# A nanobody against a Pseudomonadota mobile element protein

The target is a mobile element protein from Pseudomonadota, possibly a single domain of it.

Target sequence: MDNATLIGIDLGKHTFHLHGQDSKGKAVFRKKLSRKQLIEFFSIFHACTIVMEACAGLHYMARKLATFGHMVNLISPQFVRPFVK

Starting nanobody: EVQLVESGGGLVQAGESLRLSCAASGSISSINLVGWYRQPPGKQREGVAAIDSDDDISYAESVKGRFAISKANAKNTVYLQMNSLRPEDTAVYYCKVVRDGVTYWGQGTQVTVSS

The two are predicted to dock like this:
Amino acid sequence: MDNATLIGIDLGKHTFHLHGQDSKGKAVFRKKLSRKQLIEFFSIFHACTIVMEACAGLHYMARKLATFGHMVNLISPQFVRPFVK
Amino acid sequence: EVQLVESGGGLVQAGESLRLSCAASGSISSINLVGWYRQPPGKQREGVAAIDSDDDISYAESVKGRFAISKANAKNTVYLQMNSLRPEDTAVYYCKVVRDGVTYWGQGTQVTVSS
Repeated sequence: MDNATLIGIDLGKHTFHLHGQDSKGKAVFRKKLSRKQLIEFFSIFHACTIVMEACAGLHYMARKLATFGHMVNLISPQFVRPFVK
Repeated sequence: EVQLVESGGGLVQAGESLRLSCAASGSISSINLVGWYRQPPGKQREGVAAIDSDDDISYAESVKGRFAISKANAKNTVYLQMNSLRPEDTAVYYCKVVRDGVTYWGQGTQVTVSS
């Protein structure tokens, strides 16, 4: 988990689904987090690139995660690819 | 621009306590994130504790219940109280500040916990 450099975040019904890749594109973890847990996770996680859906209500979260030092990209849901296990 | 200086590290026995301090050259009251990271020997730097701009506090699971982060804005200082220290807590501890998306690191202070 500590070697992830890119983390994709998908919205679930009540949770966020995290998919971490290392610098070589290898899948290194998957996690399900609440909104509070998401903020806690990224407040102590090393600076990385975050890719998440450009959905209503996520602009605040993207801004908050960027203030923690991460590179946050909002993209259309149709371009969010699942990470290879 | 922010300069950070850590102090309070040292050699202690397992079960003892240490308090780390991080003095910042600029105000920390308007900072996005302040926190502590550590780099154990031969390992990658890992997050330990952080306080965000909403004063919400987060800890790594390995230190919950043993470590406490705090800050004194009037003194531009961040603290890490480390209780019940274990040999696996041995690391160089770094203070981190994020201001306007820019990350600043201190030089680090060594903490060594012997069994």

Residues are numbered sequentially along each chain, not by an antibody scheme. All structures and binding outcomes here are computer predictions, not measurements.

The starting nanobody sits across two target helices, one carrying Glu40, Ser43 and Ile44, the other Lys64, Thr67 and Phe68. In CDR1, Asn32 rests on target Thr67, and Leu33 on Ser43 and Phe68. In CDR2, Ala50 and Ser58 meet target Ser43, while Asp52 and Asp54 form salt bridges with Lys64. Val98 in CDR3 touches target Phe68. From the framework, Tyr37 hydrogen-bonds to the target backbone at Ile44 and Phe45, and Glu46 lies near the like-charged target Asp2.

## 1. Ser58→Met

With Ser58→Met in CDR2, the candidate is predicted to bind worse. Serine lies against target Glu40 and hydrogen-bonds to Ser43. Methionine has no hydroxyl to offer, but the candidate cannot be placed reliably, so the cause is uncertain.

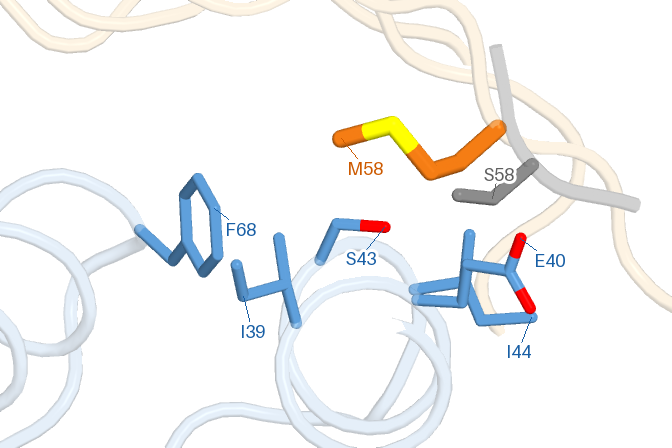
Ser58→Met near target Glu40, Ser43 and Ile44, with the old side chain gray, the new one orange and target residues blue. Throughout, dashed lines are the polar contacts of just the one model drawn; the text counts only contacts that most of the models share.

## 2. Asp54→Phe

Predicted affinity decreases with Asp54→Phe, also in CDR2. An uncharged ring cannot replace the aspartate's salt bridge to target Lys64. With no dependable model of this complex, however, it is unclear whether the lost charge or the added bulk matters.

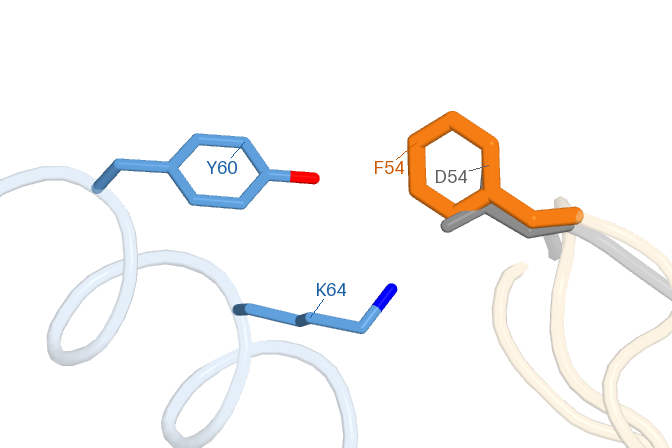
Asp54→Phe with target Tyr60 and Lys64.

## 3. Asn32→Ser

Asn32→Ser in CDR1 is expected to enhance affinity. Both residues touch target Thr67, but serine also hydrogen-bonds to its backbone, perhaps because the shorter side chain positions a donor better. Binder Tyr37 and Val98 gain contact with target Phe45 and Gly69, respectively. This candidate becomes the working design.

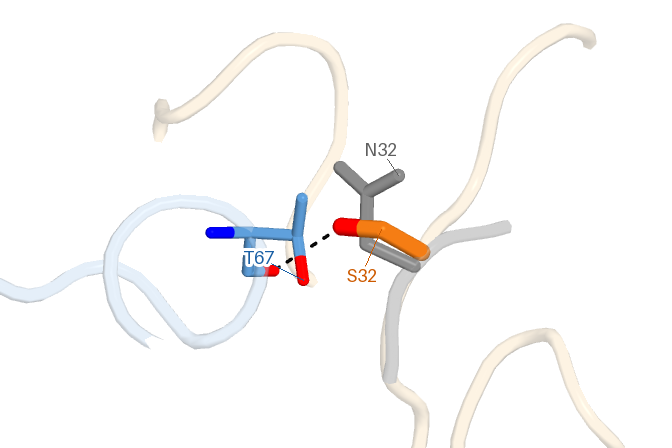
Asn32→Ser beside target Thr67.

## 4. Leu33→Tyr

The neighboring substitution Leu33→Tyr is predicted to bind better. Tyrosine keeps leucine's packing against target Ser43 and Phe68 and adds a hydrogen bond to the Ser43 backbone. That combination apparently outweighs the hydrogen bonds lost from binder Tyr37 to target Ile44 and from binder Ser58 to target Ser43. Tyr33 is carried forward.

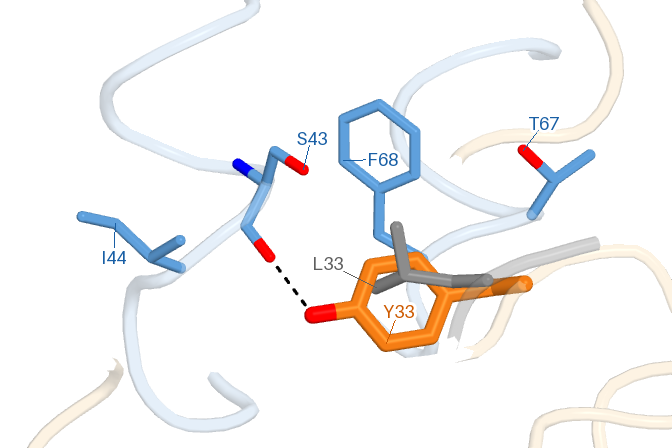
Leu33→Tyr with target Ser43, Ile44, Thr67 and Phe68.

## 5. Val98→Thr

Val98→Thr in CDR3 ranks worse than the working design. Valine lies against target Gly69, whereas the similarly shaped but polar threonine contacts Thr67 and bonds to its backbone. Binder Ser32 loses its own bond there, suggesting that the two hydroxyls compete. Valine stays.

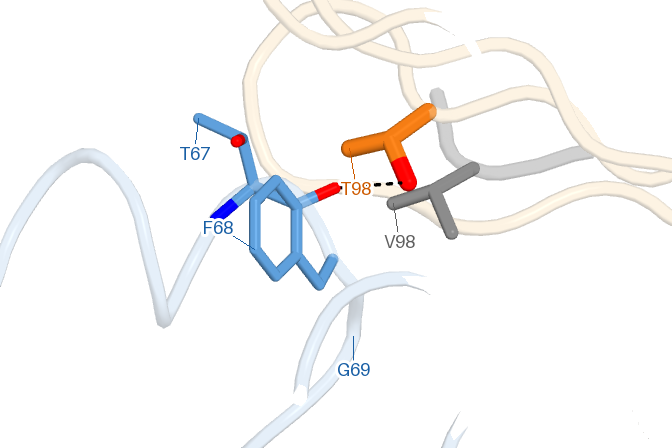
Val98→Thr with target Thr67, Phe68 and Gly69.

## 6. Ala50→Leu

The Ala50→Leu candidate is expected to be a much weaker binder. This CDR2 alanine only grazes target Ser43 and Ile44. Leucine may be too large for the gap, although no reliable binding geometry emerges to confirm it.

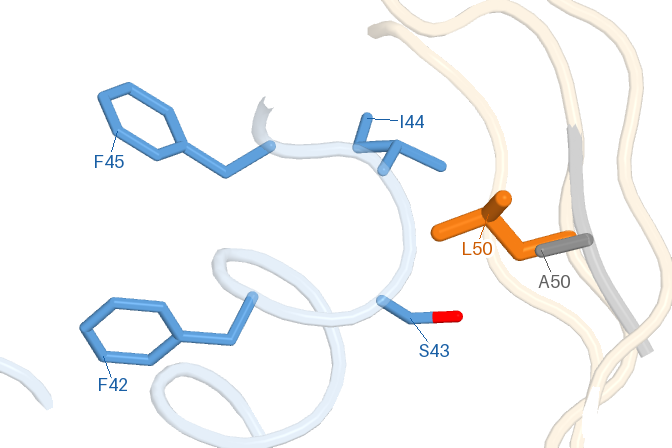
Ala50→Leu laid onto the earlier design's pose, with target Phe42, Ser43, Ile44 and Phe45.

## 7. Tyr33→Asn/Ser58→Ala

Together, Tyr33→Asn/Ser58→Ala rank far worse. Asparagine still touches target Phe68, but it bonds to the Ser43 side chain instead of the backbone and no longer packs against that residue. Ala58 rests on target Glu40, which serine only brushed. The loss cannot be assigned to either substitution alone.

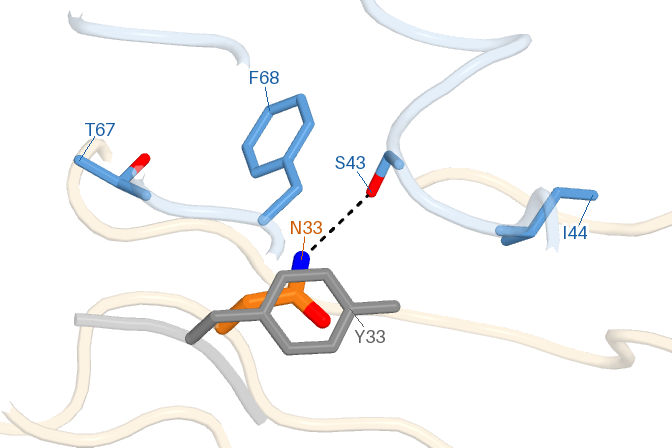
Tyr33→Asn with target Ser43, Ile44, Thr67 and Phe68.

## 8. Asp56→Trp/Ser58→His

Predicted affinity increases with the CDR2 pair Asp56→Trp/Ser58→His. Asp56 has no lasting target contact, whereas tryptophan spreads over Ile39, Glu40 and Ser43. His58 settles against target Glu40 and Ile44. Broader coverage of this helix seems to repay the loss of binder Asp54's salt bridge and of Asp52's contact with target Phe68. Both substitutions enter the working design.

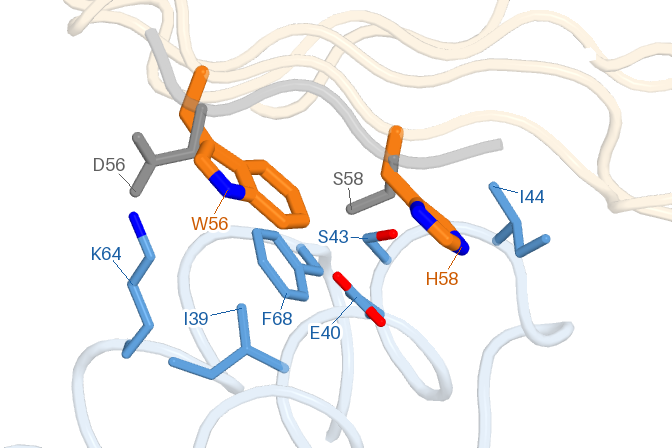
Asp56→Trp/Ser58→His with target Ile39, Glu40, Ser43, Ile44, Lys64 and Phe68.

## 9. Tyr33→Glu

Tyr33→Glu is expected to reduce affinity greatly. Glutamate keeps contact with target Phe68 but gives up both the packing and the hydrogen bond at Ser43. A backbone-to-backbone bond between binder Gly47 and target Ile44 also disappears. Partly burying a charge beside an aromatic ring is probably costly.

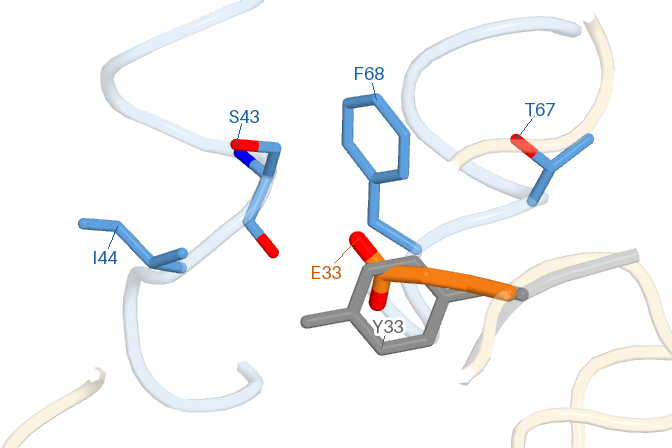
Tyr33→Glu with target Ser43, Ile44, Thr67 and Phe68.

## 10. Trp56→Asn

With Trp56→Asn, the nanobody is predicted to bind worse. The small amide makes no sustained contact where the indole covered target Ile39, Glu40 and Ser43, and the return of binder Asp54's salt bridge does not compensate. Because His58 is still present, this suggests that tryptophan makes a contribution of its own.

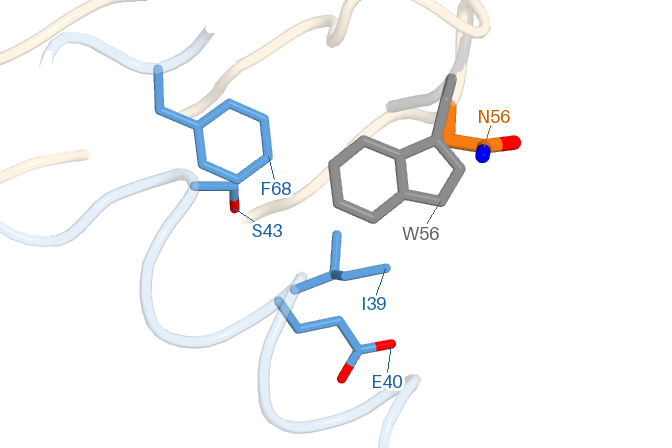
Trp56→Asn with target Ile39, Glu40, Ser43 and Phe68.

## 11. Tyr33→Phe

Predicted affinity falls sharply with Tyr33→Phe. The ring still lies against target Ser43 and Phe68, but the bond to the Ser43 backbone is gone, as is the one from binder Gly47 to target Ile44. Since the two side chains differ only by a hydroxyl, that group appears important to tyrosine's fit.

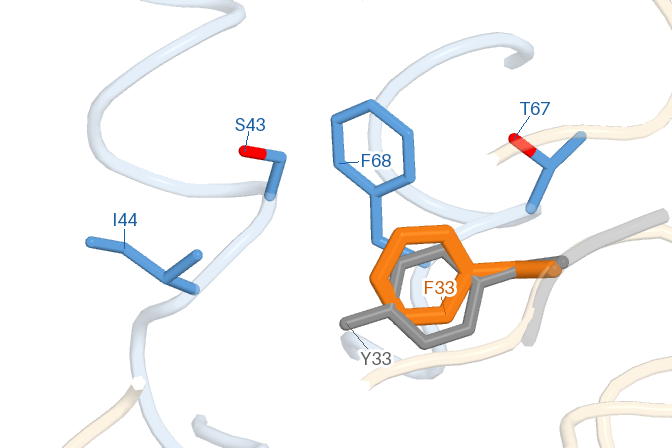
Tyr33→Phe with target Ser43, Ile44, Thr67 and Phe68.

## 12. Trp56→Arg

The Trp56→Arg candidate is expected to be a weaker binder. Arginine forms no salt bridge with target Glu40 and instead lies near the positively charged Lys64. As with asparagine, the indole's packing is lost and binder His58 leaves target Ile44. Charge repulsion may add to that cost.

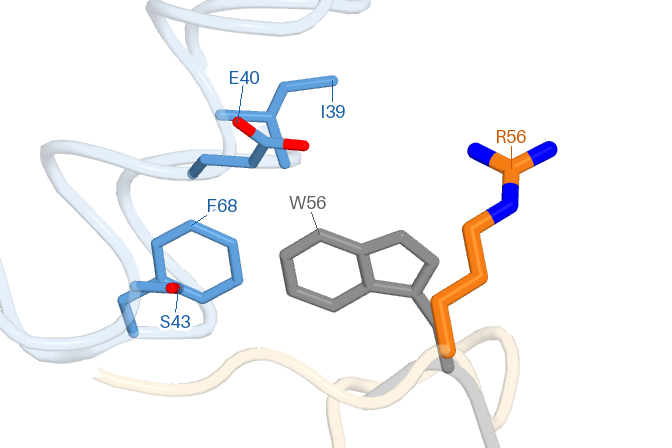
Trp56→Arg with target Ile39, Glu40, Ser43 and Phe68.

## 13. Tyr33→Gln

Tyr33→Gln ranks far worse. Glutamine preserves the bond to the target Ser43 backbone and the contact with Phe68, so these are evidently not enough. Its flexible chain does not pack against Ser43 as the ring does, and binder Gly47, Ala50 and Trp56 all lose contacts with the same helix.

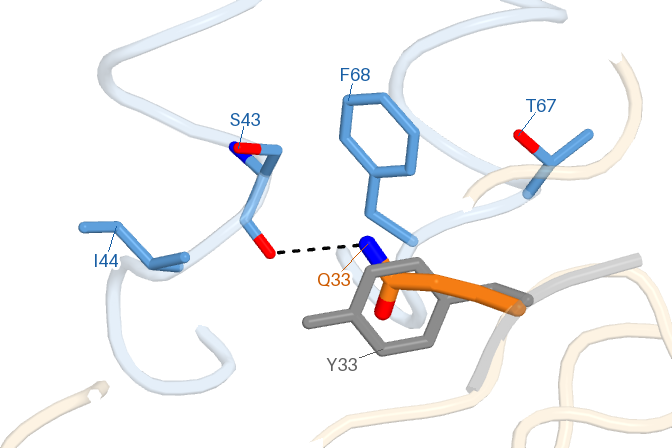
Tyr33→Gln with target Ser43, Ile44, Thr67 and Phe68.

## 14. Tyr33→Leu/Trp56→Phe

The pair Tyr33→Leu/Trp56→Phe is predicted to bind much worse. It removes the hydroxyl from position 33 and shrinks the ring that covers target Ile39, Glu40 and Ser43. The complex cannot be modelled with confidence, and the two effects cannot be separated.

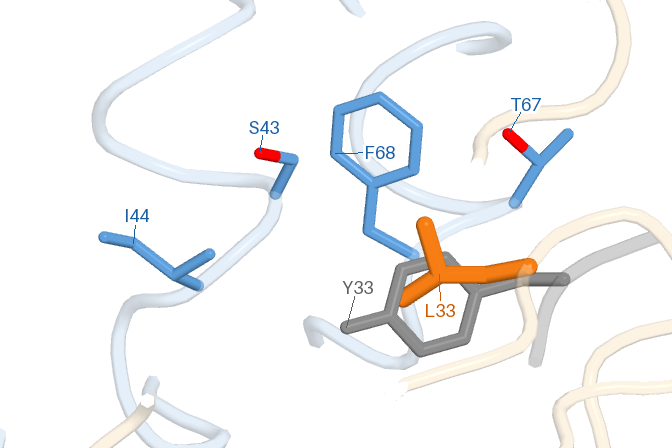
Tyr33→Leu with target Ser43, Ile44, Thr67 and Phe68.

## 15. Tyr33→Ser

Tyr33→Ser leaves predicted affinity about the same. Serine loses target Ser43 but bonds to the Thr67 backbone and still touches Phe68, which binder Trp56 now reaches too. This alternative arrangement may offset the missing ring. Binder Gly47's bond is lost here as well, so its loss alone cannot explain the other results at this position. The working design keeps tyrosine.

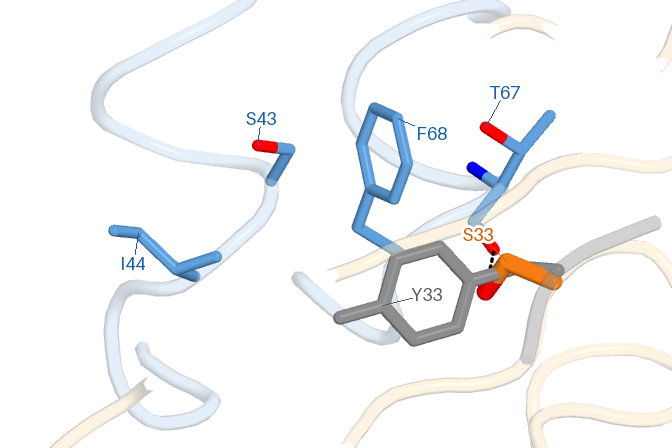
Tyr33→Ser with target Ser43, Ile44, Thr67 and Phe68.

## 16. Tyr33→His

A large drop in predicted affinity follows Tyr33→His. Histidine bonds to both the backbone and the side chain of target Ser43 and touches Phe68. Yet it no longer packs against Ser43, and binder Trp56 loses target Ile39 and Glu40. The extra hydrogen bonding seems a poor exchange for that packing.

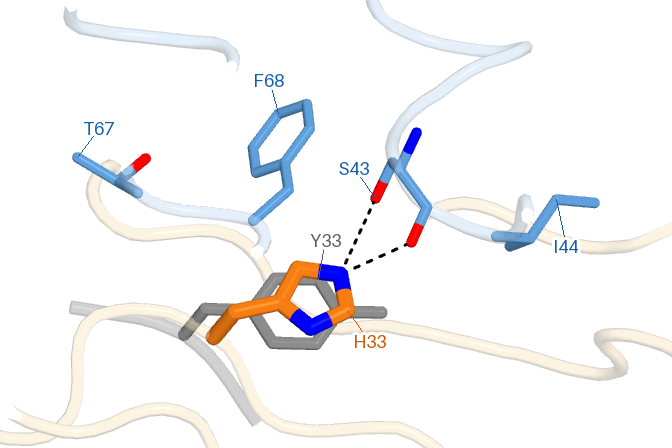
Tyr33→His with target Ser43, Ile44, Thr67 and Phe68.

## 17. Thr103→Ile

With Thr103→Ile in CDR3, the candidate is expected to be a stronger binder. Threonine scarcely reaches target Gly69, whereas isoleucine sits against it, and no other contact changes. Glycine leaves its backbone exposed, and the longer nonpolar side chain probably covers it better. Ile103 joins the working design.

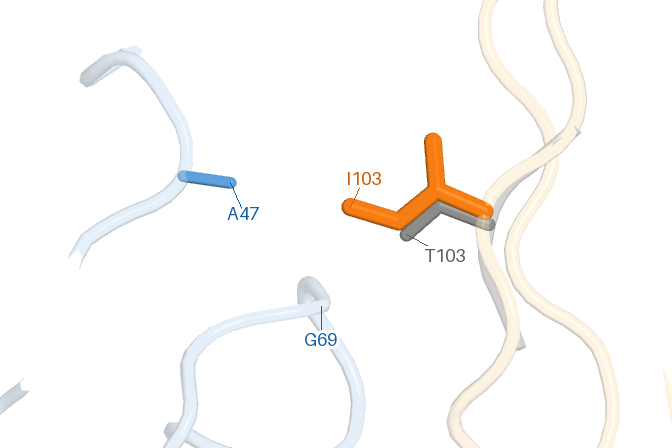
Thr103→Ile with target Ala47 and Gly69.

## 18. Ala50→Ser

Ala50→Ser is expected to reduce affinity. Alanine now packs against target Ser43, and serine replaces that contact with a bond to the Ser43 backbone. Meanwhile, binder Trp56 loses target Glu40 and Ser43, and His58 loses Ile44. Even an added hydroxyl appears to disturb the neighboring rings, so alanine stays.

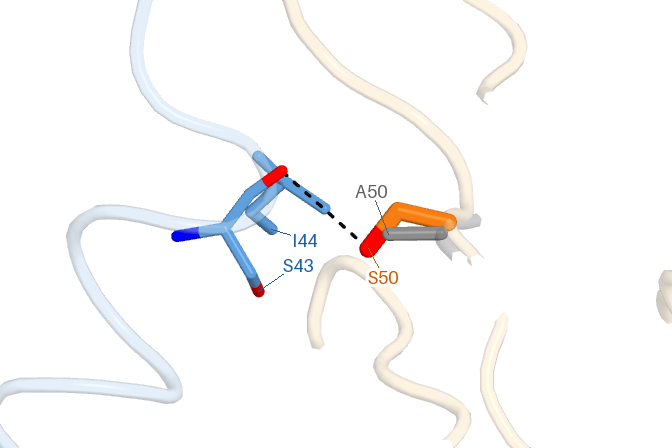
Ala50→Ser with target Ser43 and Ile44.

## The final design

The best design overall is candidate 17, which carries Asn32→Ser/Leu33→Tyr/Asp56→Trp/Ser58→His/Thr103→Ile. It is predicted to bind far better than the starting nanobody, and its interface is modelled with confidence.

Final sequence: EVQLVESGGGLVQAGESLRLSCAASGSISSISYVGWYRQPPGKQREGVAAIDSDDWIHYAESVKGRFAISKANAKNTVYLQMNSLRPEDTAVYYCKVVRDGVIYWGQGTQVTVSS

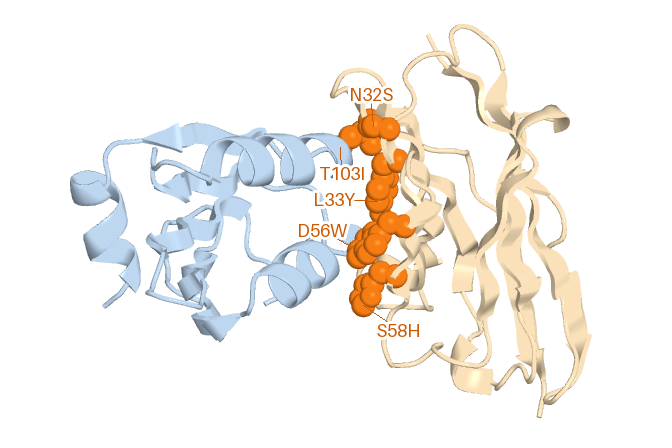
The whole final complex, with the target pale blue, the binder pale orange and side chains that differ from the start as orange spheres.

## What this target wants from a binder

The predictions favor broad packing along the target helix from Ile39 to Ile44. Binder Trp56 and His58 provide it, although histidine's separate contribution is untested, and position 50 does best as alanine. At position 33, tyrosine spans target Ser43 and Phe68 while bonding to the backbone. Only serine, which also bears a hydroxyl, roughly matches it.

Around target Thr67 to Gly69, the predictions favor a small hydrogen-bond donor at binder position 32 and branched nonpolar side chains at 98 and 103. Binder Tyr37, Gly47 and Lys96 bond to the target backbone, and Asp52 pairs with target Lys64, though none of these four was varied.

The substitutions to avoid are Phe, Glu, Gln or His at binder position 33, Leu or Ser at 50, Phe at 54, Asn or Arg at 56, Met at 58 and Thr at 98. Across the series, a new hydrogen bond tends to improve predicted binding when the residue also keeps its packing, and seldom when the bond replaces it.